A tyrosine stood on a helix of the target, a peptide ABC transporter permease from Bacillaceae, offering a binder both an aromatic face and a hydroxyl group. Around it lay alanine, proline and leucine side chains, with polar residues at the margins.

The target sequence was: MSKADEIRDIVYINGHVNKKCFITYGIEFKEFYHSLPTPLANILLLKHGFEDSDYHYQTHMDYVEEEQIHLLAEDDVYNYGDFCWIDFEDVSSLDLLEPQDIAALLYLGHLKKPLNSPFNNKLGNQFVYLAHDDGFYNKIYFRDVYDMKHILSRIIPLKMSEIKQKRFVFRRKKLEYPILPLVLANTLLTLTNDGLFIDFEHMVQSRRDIKIPLYTIGDFDDMNEMYNDRFEHKEMSKLQAHLVLTHKELEWSIEEVQ

The starting design, a 90-residue minibinder, was: MDEKEKQKILEEAIKLIEEFAKQMEEEDKIEDPEAKKEFEEKVVKKFKDLVNEKIKLAVKLHQEFPDDPKVAEILFELVEVQQEIQEMEE

Co-folded model of the target and the binder:
């Protein structure tokens, strides 16, 4: 099934806070990358290479240094299938990887689950990005839950900007929206425990504000389950709230349904 | 590395995995927690270094034959065995 047939203006996030993990739909790697509060150092490419990557001969692994990550983020991942990308602190850290480390990383990249931990202390990685179906369906591990909140605070205005920009093709100004306050990001993080569905497709703009419907639609255990379901059961879900942005004040709020 | 060396490494790894699996079947028959712990100590002593050595060889094999599904399968089975051994030590 092609991405063109499945493109919807929605974001789904199922948060497993105790495991510091998101299972997502509708967030591509480029959007994840641009939503980070701090830049990634380097990226290790565990399953799918990149034309402009470097090669570490001792480990036989492809990687991308910080200066080139924007090229990776801009790359068209159509037909990549599944891939696994991990940040790491220093290129010299790759020299410290032993066969057991390499085996565990290959296991993670190919089986799309950690053996014991998604994190390697030699790499110092803060994230593990496990992608399915050309990166439309993802499982993202976070070393620090703080970054889960920051992603939520930044991904929403980014997606809104992208969707609005597509709908107004001839608009000369780039549409930019403020990041969410962390208080609201924390509320959304709580909702992700029940499978947060952010319905940009049905956002409504009025003179005063923009309202984006929020649903909780239940969990998926893994990316394959989510891929097969395709959110067909969302029709049975009740509207939980609206995410609201006022035009004049540029203030975010959550408006719960009575 | 040639095809004969590849097949030898795979055959030895498969045998090691099968021998470990037999030990786990025997462990399942042990009801006494202290006897089970003593059994696990013997398994760790017998298998830990052998499995670690086979993982080194299997990583090298995967690096030389990255598209071979059998090599990948055996590597990941060895990794799972290694994890079970590590959990026994803890």
């Amino acid at each position: 099934m092609s991405k063109a047939d499945e493109i919807r203006d929605i974001v789904y996030i199922n948060g497993h806070v105790n495991k510091k993990c998101f299972i997502t739909y509708g967030i591509e790697f480029k959007e994840f990358y641009h939503s980070l509060p701090t830049p990634l150092a380097n990226i290790l490419l565990l399953k799918h290479g990149f034309e402009d990557s470097d090669y570490h001969y001792q480990t036989h692994m492809d990687y991308v240094e910080e200066e080139q990550i924007h090229l990776l983020a801009e790359d068209d991942v159509y037909n990549y299938g599944d891939f696994c990308w991990i940040d790491f602190e220093d290129v010299s850290s790759l020299d410290l990887l032993e066969p057991q480390d390499i085996a565990a990383l290959l296991y993670l990249g190919h089986l799309k689950k950690p053996l014991n931990s998604p994190f390697n202390n030699k790499l110092g990685n803060q994230f593990v990005y496990l992608a399915h179906d050309d990166g439309f369906y993802n499982k993202i591990y976070f070393r620090d839950v703080y970054d889960m909140k920051h992603i939520l605070s930044r991904i929403i205005p980014l997606k809104m900007s992208e969707i609005k920009q597509k709908r107004f093709v001839f608009r000369r100004k780039k549409l930019e929206y403020p990041i969410l306050p962390l208080v609201l990001a924390n509320t959304l993080l709580t909702l992700t425990n029940d499978g947060l569905f952010i319905d940009f497709e049905h956002m409504v703009q009025s003179r005063r504000d923009i309202k984006i419907p929020l649903y909780t639609i239940g969990d998926f255990d893994d990316m394959n389950e989510m891929y097969n379901d395709r959110f067909e059961h969302k029709e049975m879900s009740k509207l939980q709230a609206h995410l609201v942005l006022t035009h004049k004040e540029l203030e975010w709020s959550i408006e719960e349904v009575q | 590395m040639d095809e004969k060396e590849k097949q030898k490494i795979l055959e030895e790894a498969i045998k090691l995995i099968e021998e470990f699996a037999k030990q786990m079947e025997e462990e399942d028959k042990i009801e006494d927690p202290e006897a089970k712990k003593e059994f696990e100590e013997k398994v760790v002593k017998k298998f830990k270094d052998l499995v670690n050595e086979k993982i080194k060889l299997a990583v090298k094999l995967h690096q030389e034959f990255p598209d071979d599904p059998k090599v990948a399968e055996i590597l990941f089975e060895l990794v799972e065995v290694q994890q079970e051994i590590q959990e026994m030590e803890e």

The binder laid its second and third helices across the target helix running from Pro99 through that tyrosine, Tyr107, to His110. Each design was compared with the parent sequence, meaning the best one so far. All structures and effects here were computed, with a model's prediction rather than an assay deciding each outcome.

The first design combined Val59Lys, Phe76Tyr and Gln83Glu. Binder Val59 had rested on target Ile102 and Ala103, Phe76 on Leu106, Tyr107, His110 and Leu111, and Gln83 on Leu115. Carrying these replacements, the binder was greatly impaired in predicted binding. No reliable pose emerged. Each change brought a charge or hydroxyl up to nonpolar surface, where shedding water may have been costly.

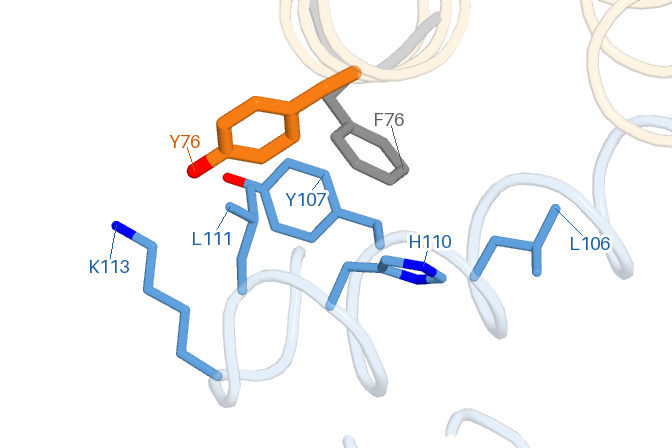
Phe76Tyr laid onto the parent's pose near target Leu106, Tyr107, His110 and Leu111, with the old side chain gray, the new one orange and the target blue. In every panel, a dashed line is a polar contact in that particular model; the text follows the consensus of the predictions, so the two can differ.

Next came Ile55Leu, Lys56Gln and Gln63Arg. Binder Ile55 had grazed target Pro99 and Ala103, Lys56 had leaned on Pro99, and Gln63 had met His60 while hydrogen bonding to the Thr59 backbone. This binder was predicted to engage the target far less tightly than the parent sequence. Leu55 lay against Gln100 and Ala103, Gln56 kept Pro99, and Arg63 kept His60 but lacked the hydrogen bond. That loss may have mattered, although the contacts hardly explained so large a drop.

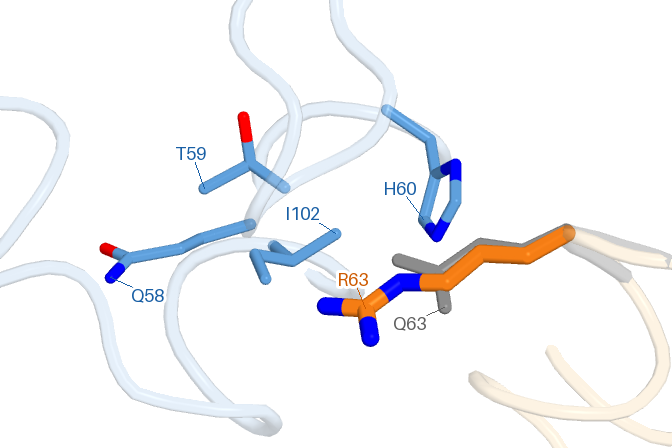
Gln63Arg beside target Thr59, His60 and Ile102.

Phe76Ile, Val79Leu and Gln82Ile altered the binder's third helix. Besides Phe76, Val79 had touched target Tyr107, along with Ala103 and Leu115, while Gln82 had only brushed Gln100. Per the model, the set probably lowered affinity sharply. The binder could not be placed with confidence. All the new side chains were hydrophobic, so shape may have been the difficulty: a flat ring was gone and a compact valine had grown.

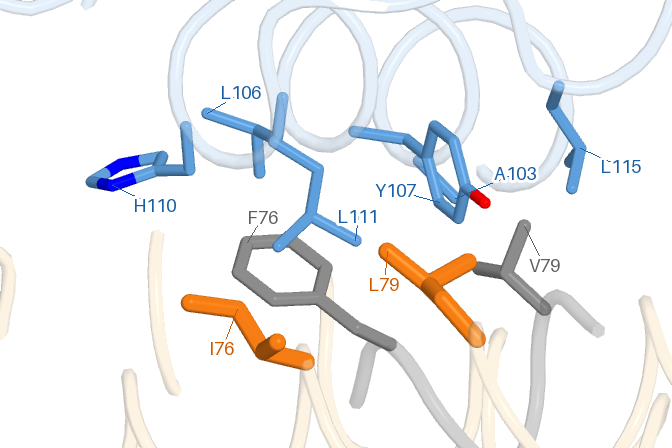
Phe76Ile and Val79Leu among target Ala103, Leu106, Tyr107 and Leu115.

Another design joined Ile55Tyr and Gln63Arg, at the binder's contacts with target Pro99 and His60, to Glu80Arg. Glu80 had both lain against target Tyr107 and hydrogen bonded to it. Introduced together, these were a major setback for predicted binding. The pose was uncertain. Arginine cannot accept a hydrogen bond from a tyrosine hydroxyl as glutamate can, which offered one possible reason.

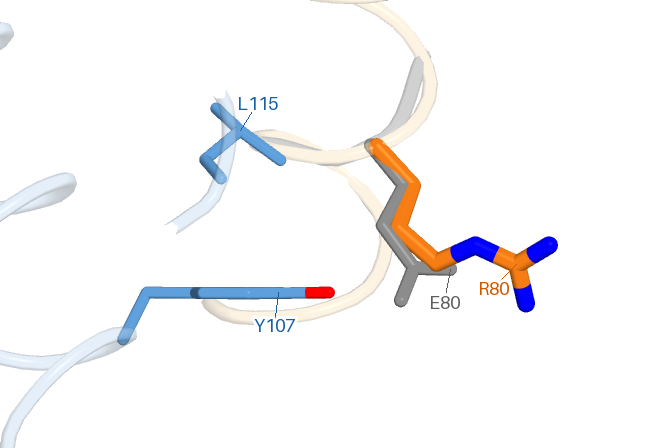
Glu80Arg laid onto the parent's pose, by target Tyr107 and Leu115.

Lys56Asp, His62Ser and Phe76Val shortened binder side chains that had covered target Pro99, Leu106 and the Tyr107 patch, respectively. If they were made, the model suggested, binding would be severely compromised. It found no dependable arrangement, perhaps because the smaller residues left too much nonpolar surface uncovered.

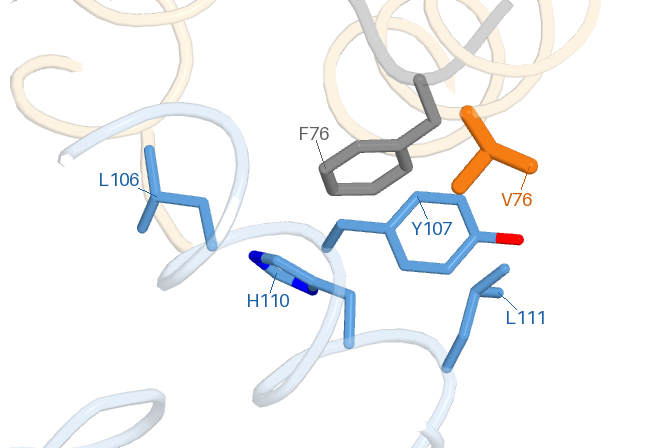
Phe76Val facing target Leu106, Tyr107, His110 and Leu111.

Asn52Val, Leu75Glu and Gln82Val changed lighter contacts. Binder Asn52 and Gln82 had skimmed target Gln100, and Leu75 had skimmed Ala103 and Leu106. Predicted affinity turned out far lower, and no trustworthy pose remained. Glutamate may have been unwelcome beside nonpolar residues, and valine is a relatively poor helix former.

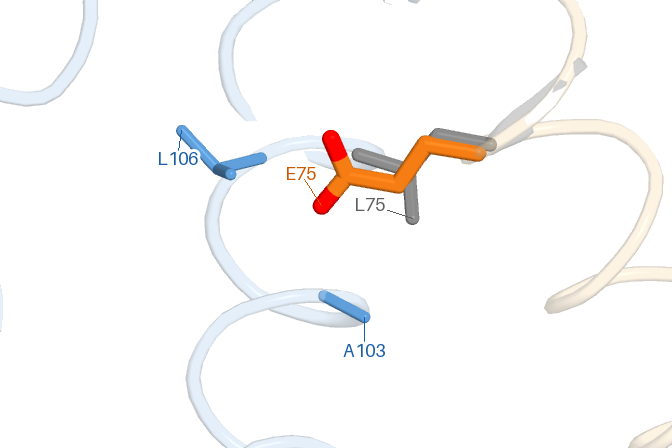
Leu75Glu laid onto the parent's pose, near target Ala103 and Leu106.

Asn52Lys, Ile55Thr and Gln63Met ran along the binder's second helix, where the old residues had met target Gln100, Pro99 and Ala103, and Thr59 and His60, respectively. Carrying them, the binder was impaired in predicted binding. Lys52 lay against Gln100 and made a backbone hydrogen bond with it, and Thr55 grazed Gln100 and Ala103. Met63 gave up the hydrogen bond but touched Thr59, His60 and Ile102. These added contacts did not explain the decline, though exchanging isoleucine for polar threonine may have contributed.

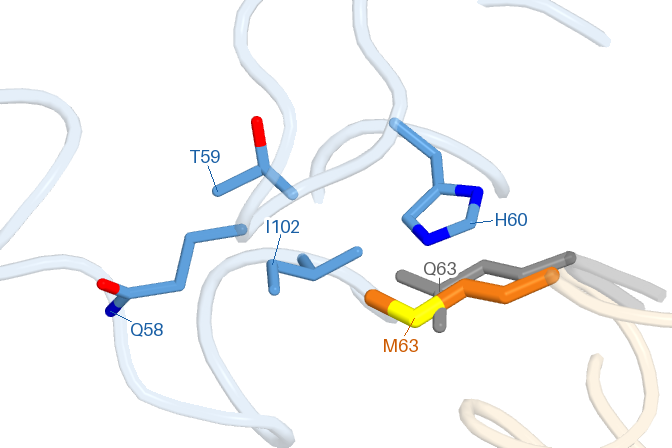
Gln63Met beside target Thr59, His60 and Ile102.

Gln63Arg returned with Phe76Ala and Gln83Lys, replacing the binder's contacts at target Thr59 and His60, around Tyr107, and at Leu115. The binder bearing them was expected to engage far less tightly than the parent sequence. Its position was unresolved. Reducing a phenyl ring and its linker to a methyl group plausibly left a gap in the interface.

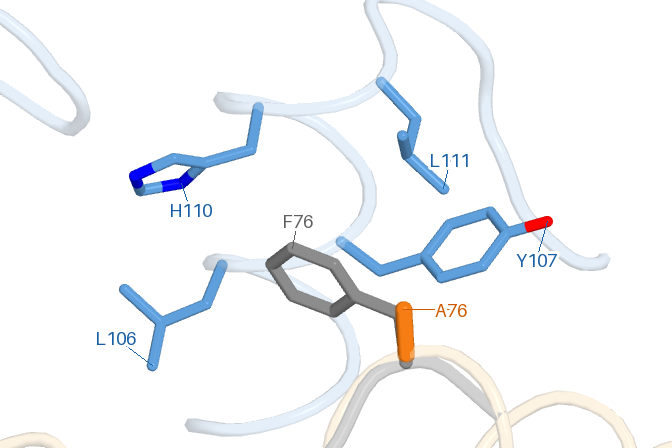
Phe76Ala laid onto the parent's pose, opposite target Leu106, Tyr107, His110 and Leu111.

Gln63Tyr, Phe76Met and Glu80Tyr replaced the binder's hydrogen-bond partners for target Thr59 and Tyr107, and the ring beside Leu106. Per the model, they probably cut affinity steeply. No convincing complex formed. Flexible methionine may have been a poor stand-in for a rigid ring, but either tyrosine could also have been responsible.

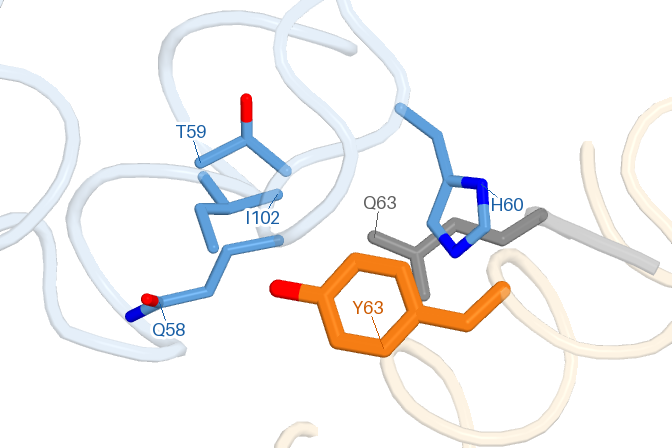
Gln63Tyr near target Thr59, His60 and Ile102.

Lys56Arg, Phe76Leu and Gln83Ile changed binder residues that had touched target Pro99, the Tyr107 patch and Leu115. Together they were a large setback for computed binding, and the pose was again unreliable. Every design lacking Phe76 had now fared this way, suggesting that the ring mattered, although it was never replaced alone.

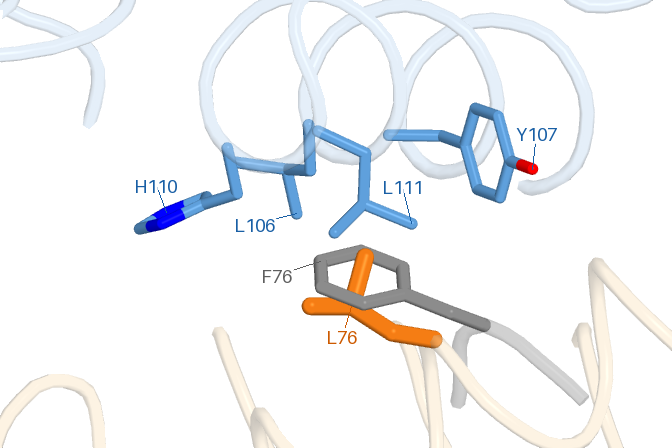
Phe76Leu against target Leu106, Tyr107, His110 and Leu111.

Gln63Tyr was then combined with Glu80Gln and Gln83Leu, at the binder's contacts with target Thr59 and His60, Tyr107 and Leu115. With these made, binding would probably be badly compromised, according to the prediction. The model settled on no firm pose even with Phe76 present. A neutral amide generally accepts hydrogen bonds more weakly than a carboxylate, so the link to Tyr107 may have suffered.

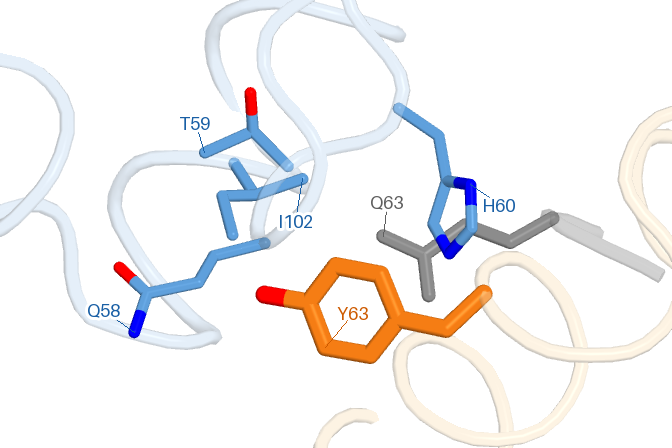
Gln63Tyr with target Thr59, His60 and Ile102.

Asp2Ser, Gln63Phe and Gln83Asp followed. Binder Asp2, in a loop, had made no lasting target contact, whereas Gln63 had met Thr59 and His60, and Gln83 had met Leu115. Computed affinity turned out lower. Ser2 stayed clear of the target, Phe63 lay on Thr59, His60 and Ile102 without the hydrogen bond, and Asp83 kept Leu115 and hydrogen bonded to Asn116. A charge beside leucine may have cost more than the new bond repaid, but the cause was not isolated.

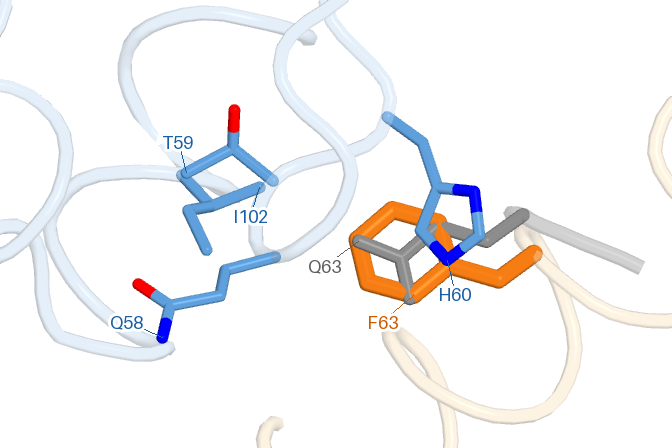
Gln63Phe beside target Thr59, His60 and Ile102.

Ile55Pro, Leu75His and Glu80Val replaced binder residues lying lightly on target Ala103 and its neighbors, together with the partner of Tyr107. Carrying them, the binder was heavily impaired in predicted binding and had no credible pose. Proline tends to break helices, and a valine side chain cannot hydrogen bond, so both fold and interface may have suffered.

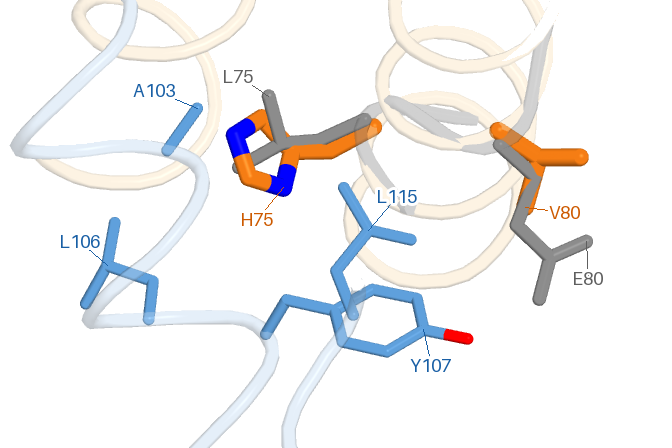
Glu80Val and Leu75His laid onto the parent's pose, near target Ala103, Leu106, Tyr107 and Leu115.

Asn52Ala, Gln82Tyr and Glu84Asp came next. Binder Asn52 and Gln82 had only brushed target Gln100, and Glu84 had held no regular contact. The binder bearing these replacements was predicted to engage the target more tightly than the parent sequence. Ala52 made a backbone hydrogen bond with Gln100, Tyr82 settled against the same residue, and Asp84 remained out of contact. The ring probably gave Gln100 a broader surface to rest on, and alanine may have steadied the helix. All three were carried forward as the new parent sequence.

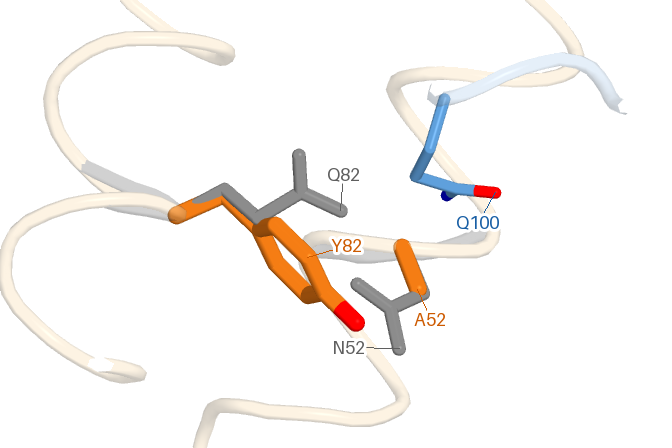
Gln82Tyr and Asn52Ala around target Gln100.

On that background came Ala52Leu, His62Tyr and Gln63Phe. Binder Ala52 had hydrogen bonded with target Gln100, His62 had rested on Leu106, and Gln63 had met Thr59 and His60. Per the model, the set probably boosted affinity. Leu52 traded the hydrogen bond for packing on Gln100. Tyr62 kept Leu106 and reached His110, hydrogen bonding to it, while Phe63 lay against His60, Met61, Ile102 and Leu106. Elsewhere, binder Ile55 closed onto target Pro99 and Leu75 onto Ala103, and Phe76 let go of Leu111. The adjacent rings may have covered the nonpolar patch more fully together. Since Gln63Phe had also appeared in a design predicted to be weaker, its value seemed to depend on its company. These replacements were kept.

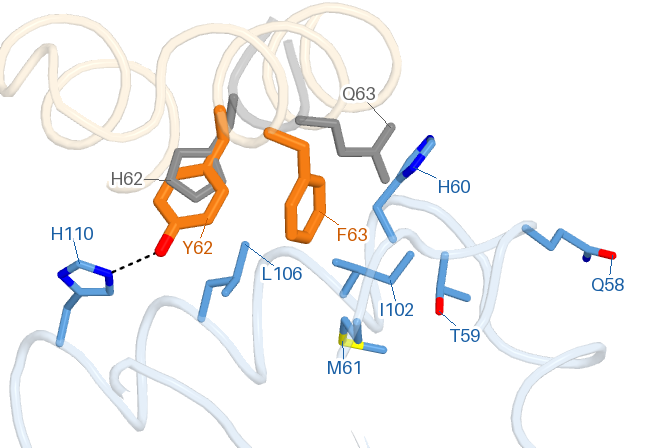
Gln63Phe and His62Tyr by target His60, Met61, Ile102, Leu106 and His110.

That design was the best overall, with a confidently modelled interface and predicted binding far better than at the start. It differed from the starting design by Asn52Leu, His62Tyr, Gln63Phe, Gln82Tyr and Glu84Asp.

Its sequence was: MDEKEKQKILEEAIKLIEEFAKQMEEEDKIEDPEAKKEFEEKVVKKFKDLVLEKIKLAVKLYFEFPDDPKVAEILFELVEVYQDIQEMEE

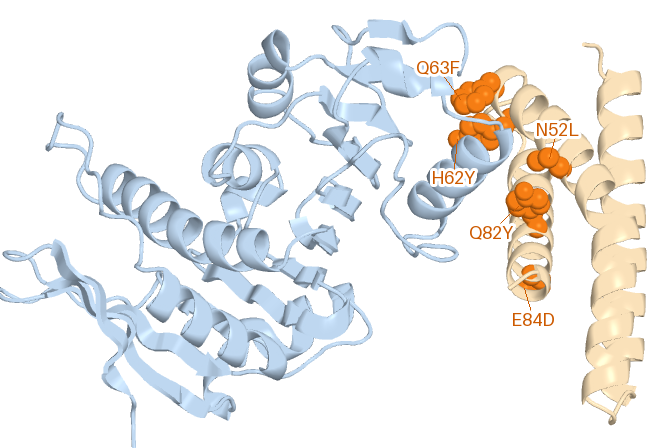
The final complex, with the target pale blue, the binder pale orange and the side chains that differ from the start as orange spheres.

The predictions favored a binder that kept its hold on target Tyr107, with Phe76 spanning Leu106, Tyr107 and His110, a compact Val79 between Ala103, Tyr107 and Leu115, and Glu80 hydrogen bonding to the tyrosine. Binder Ile55, Val59, Leu75 and the long side chain of Lys56 covered target Pro99, Ile102 and Ala103. Gains came around this core, from Leu52 and Tyr82 against target Gln100, Tyr62 reaching His110, and the accompanying Phe63 against His60, Met61, Ile102 and Leu106.

The predictions disfavored designs that replaced binder Phe76 or Glu80, put charges at positions 59 or 75, placed arginine at 63, or set proline within a helix. Because replacements always came in groups, these preferences were inferences, but they pointed toward keeping the hydrophobic center and extending the packing at its edges.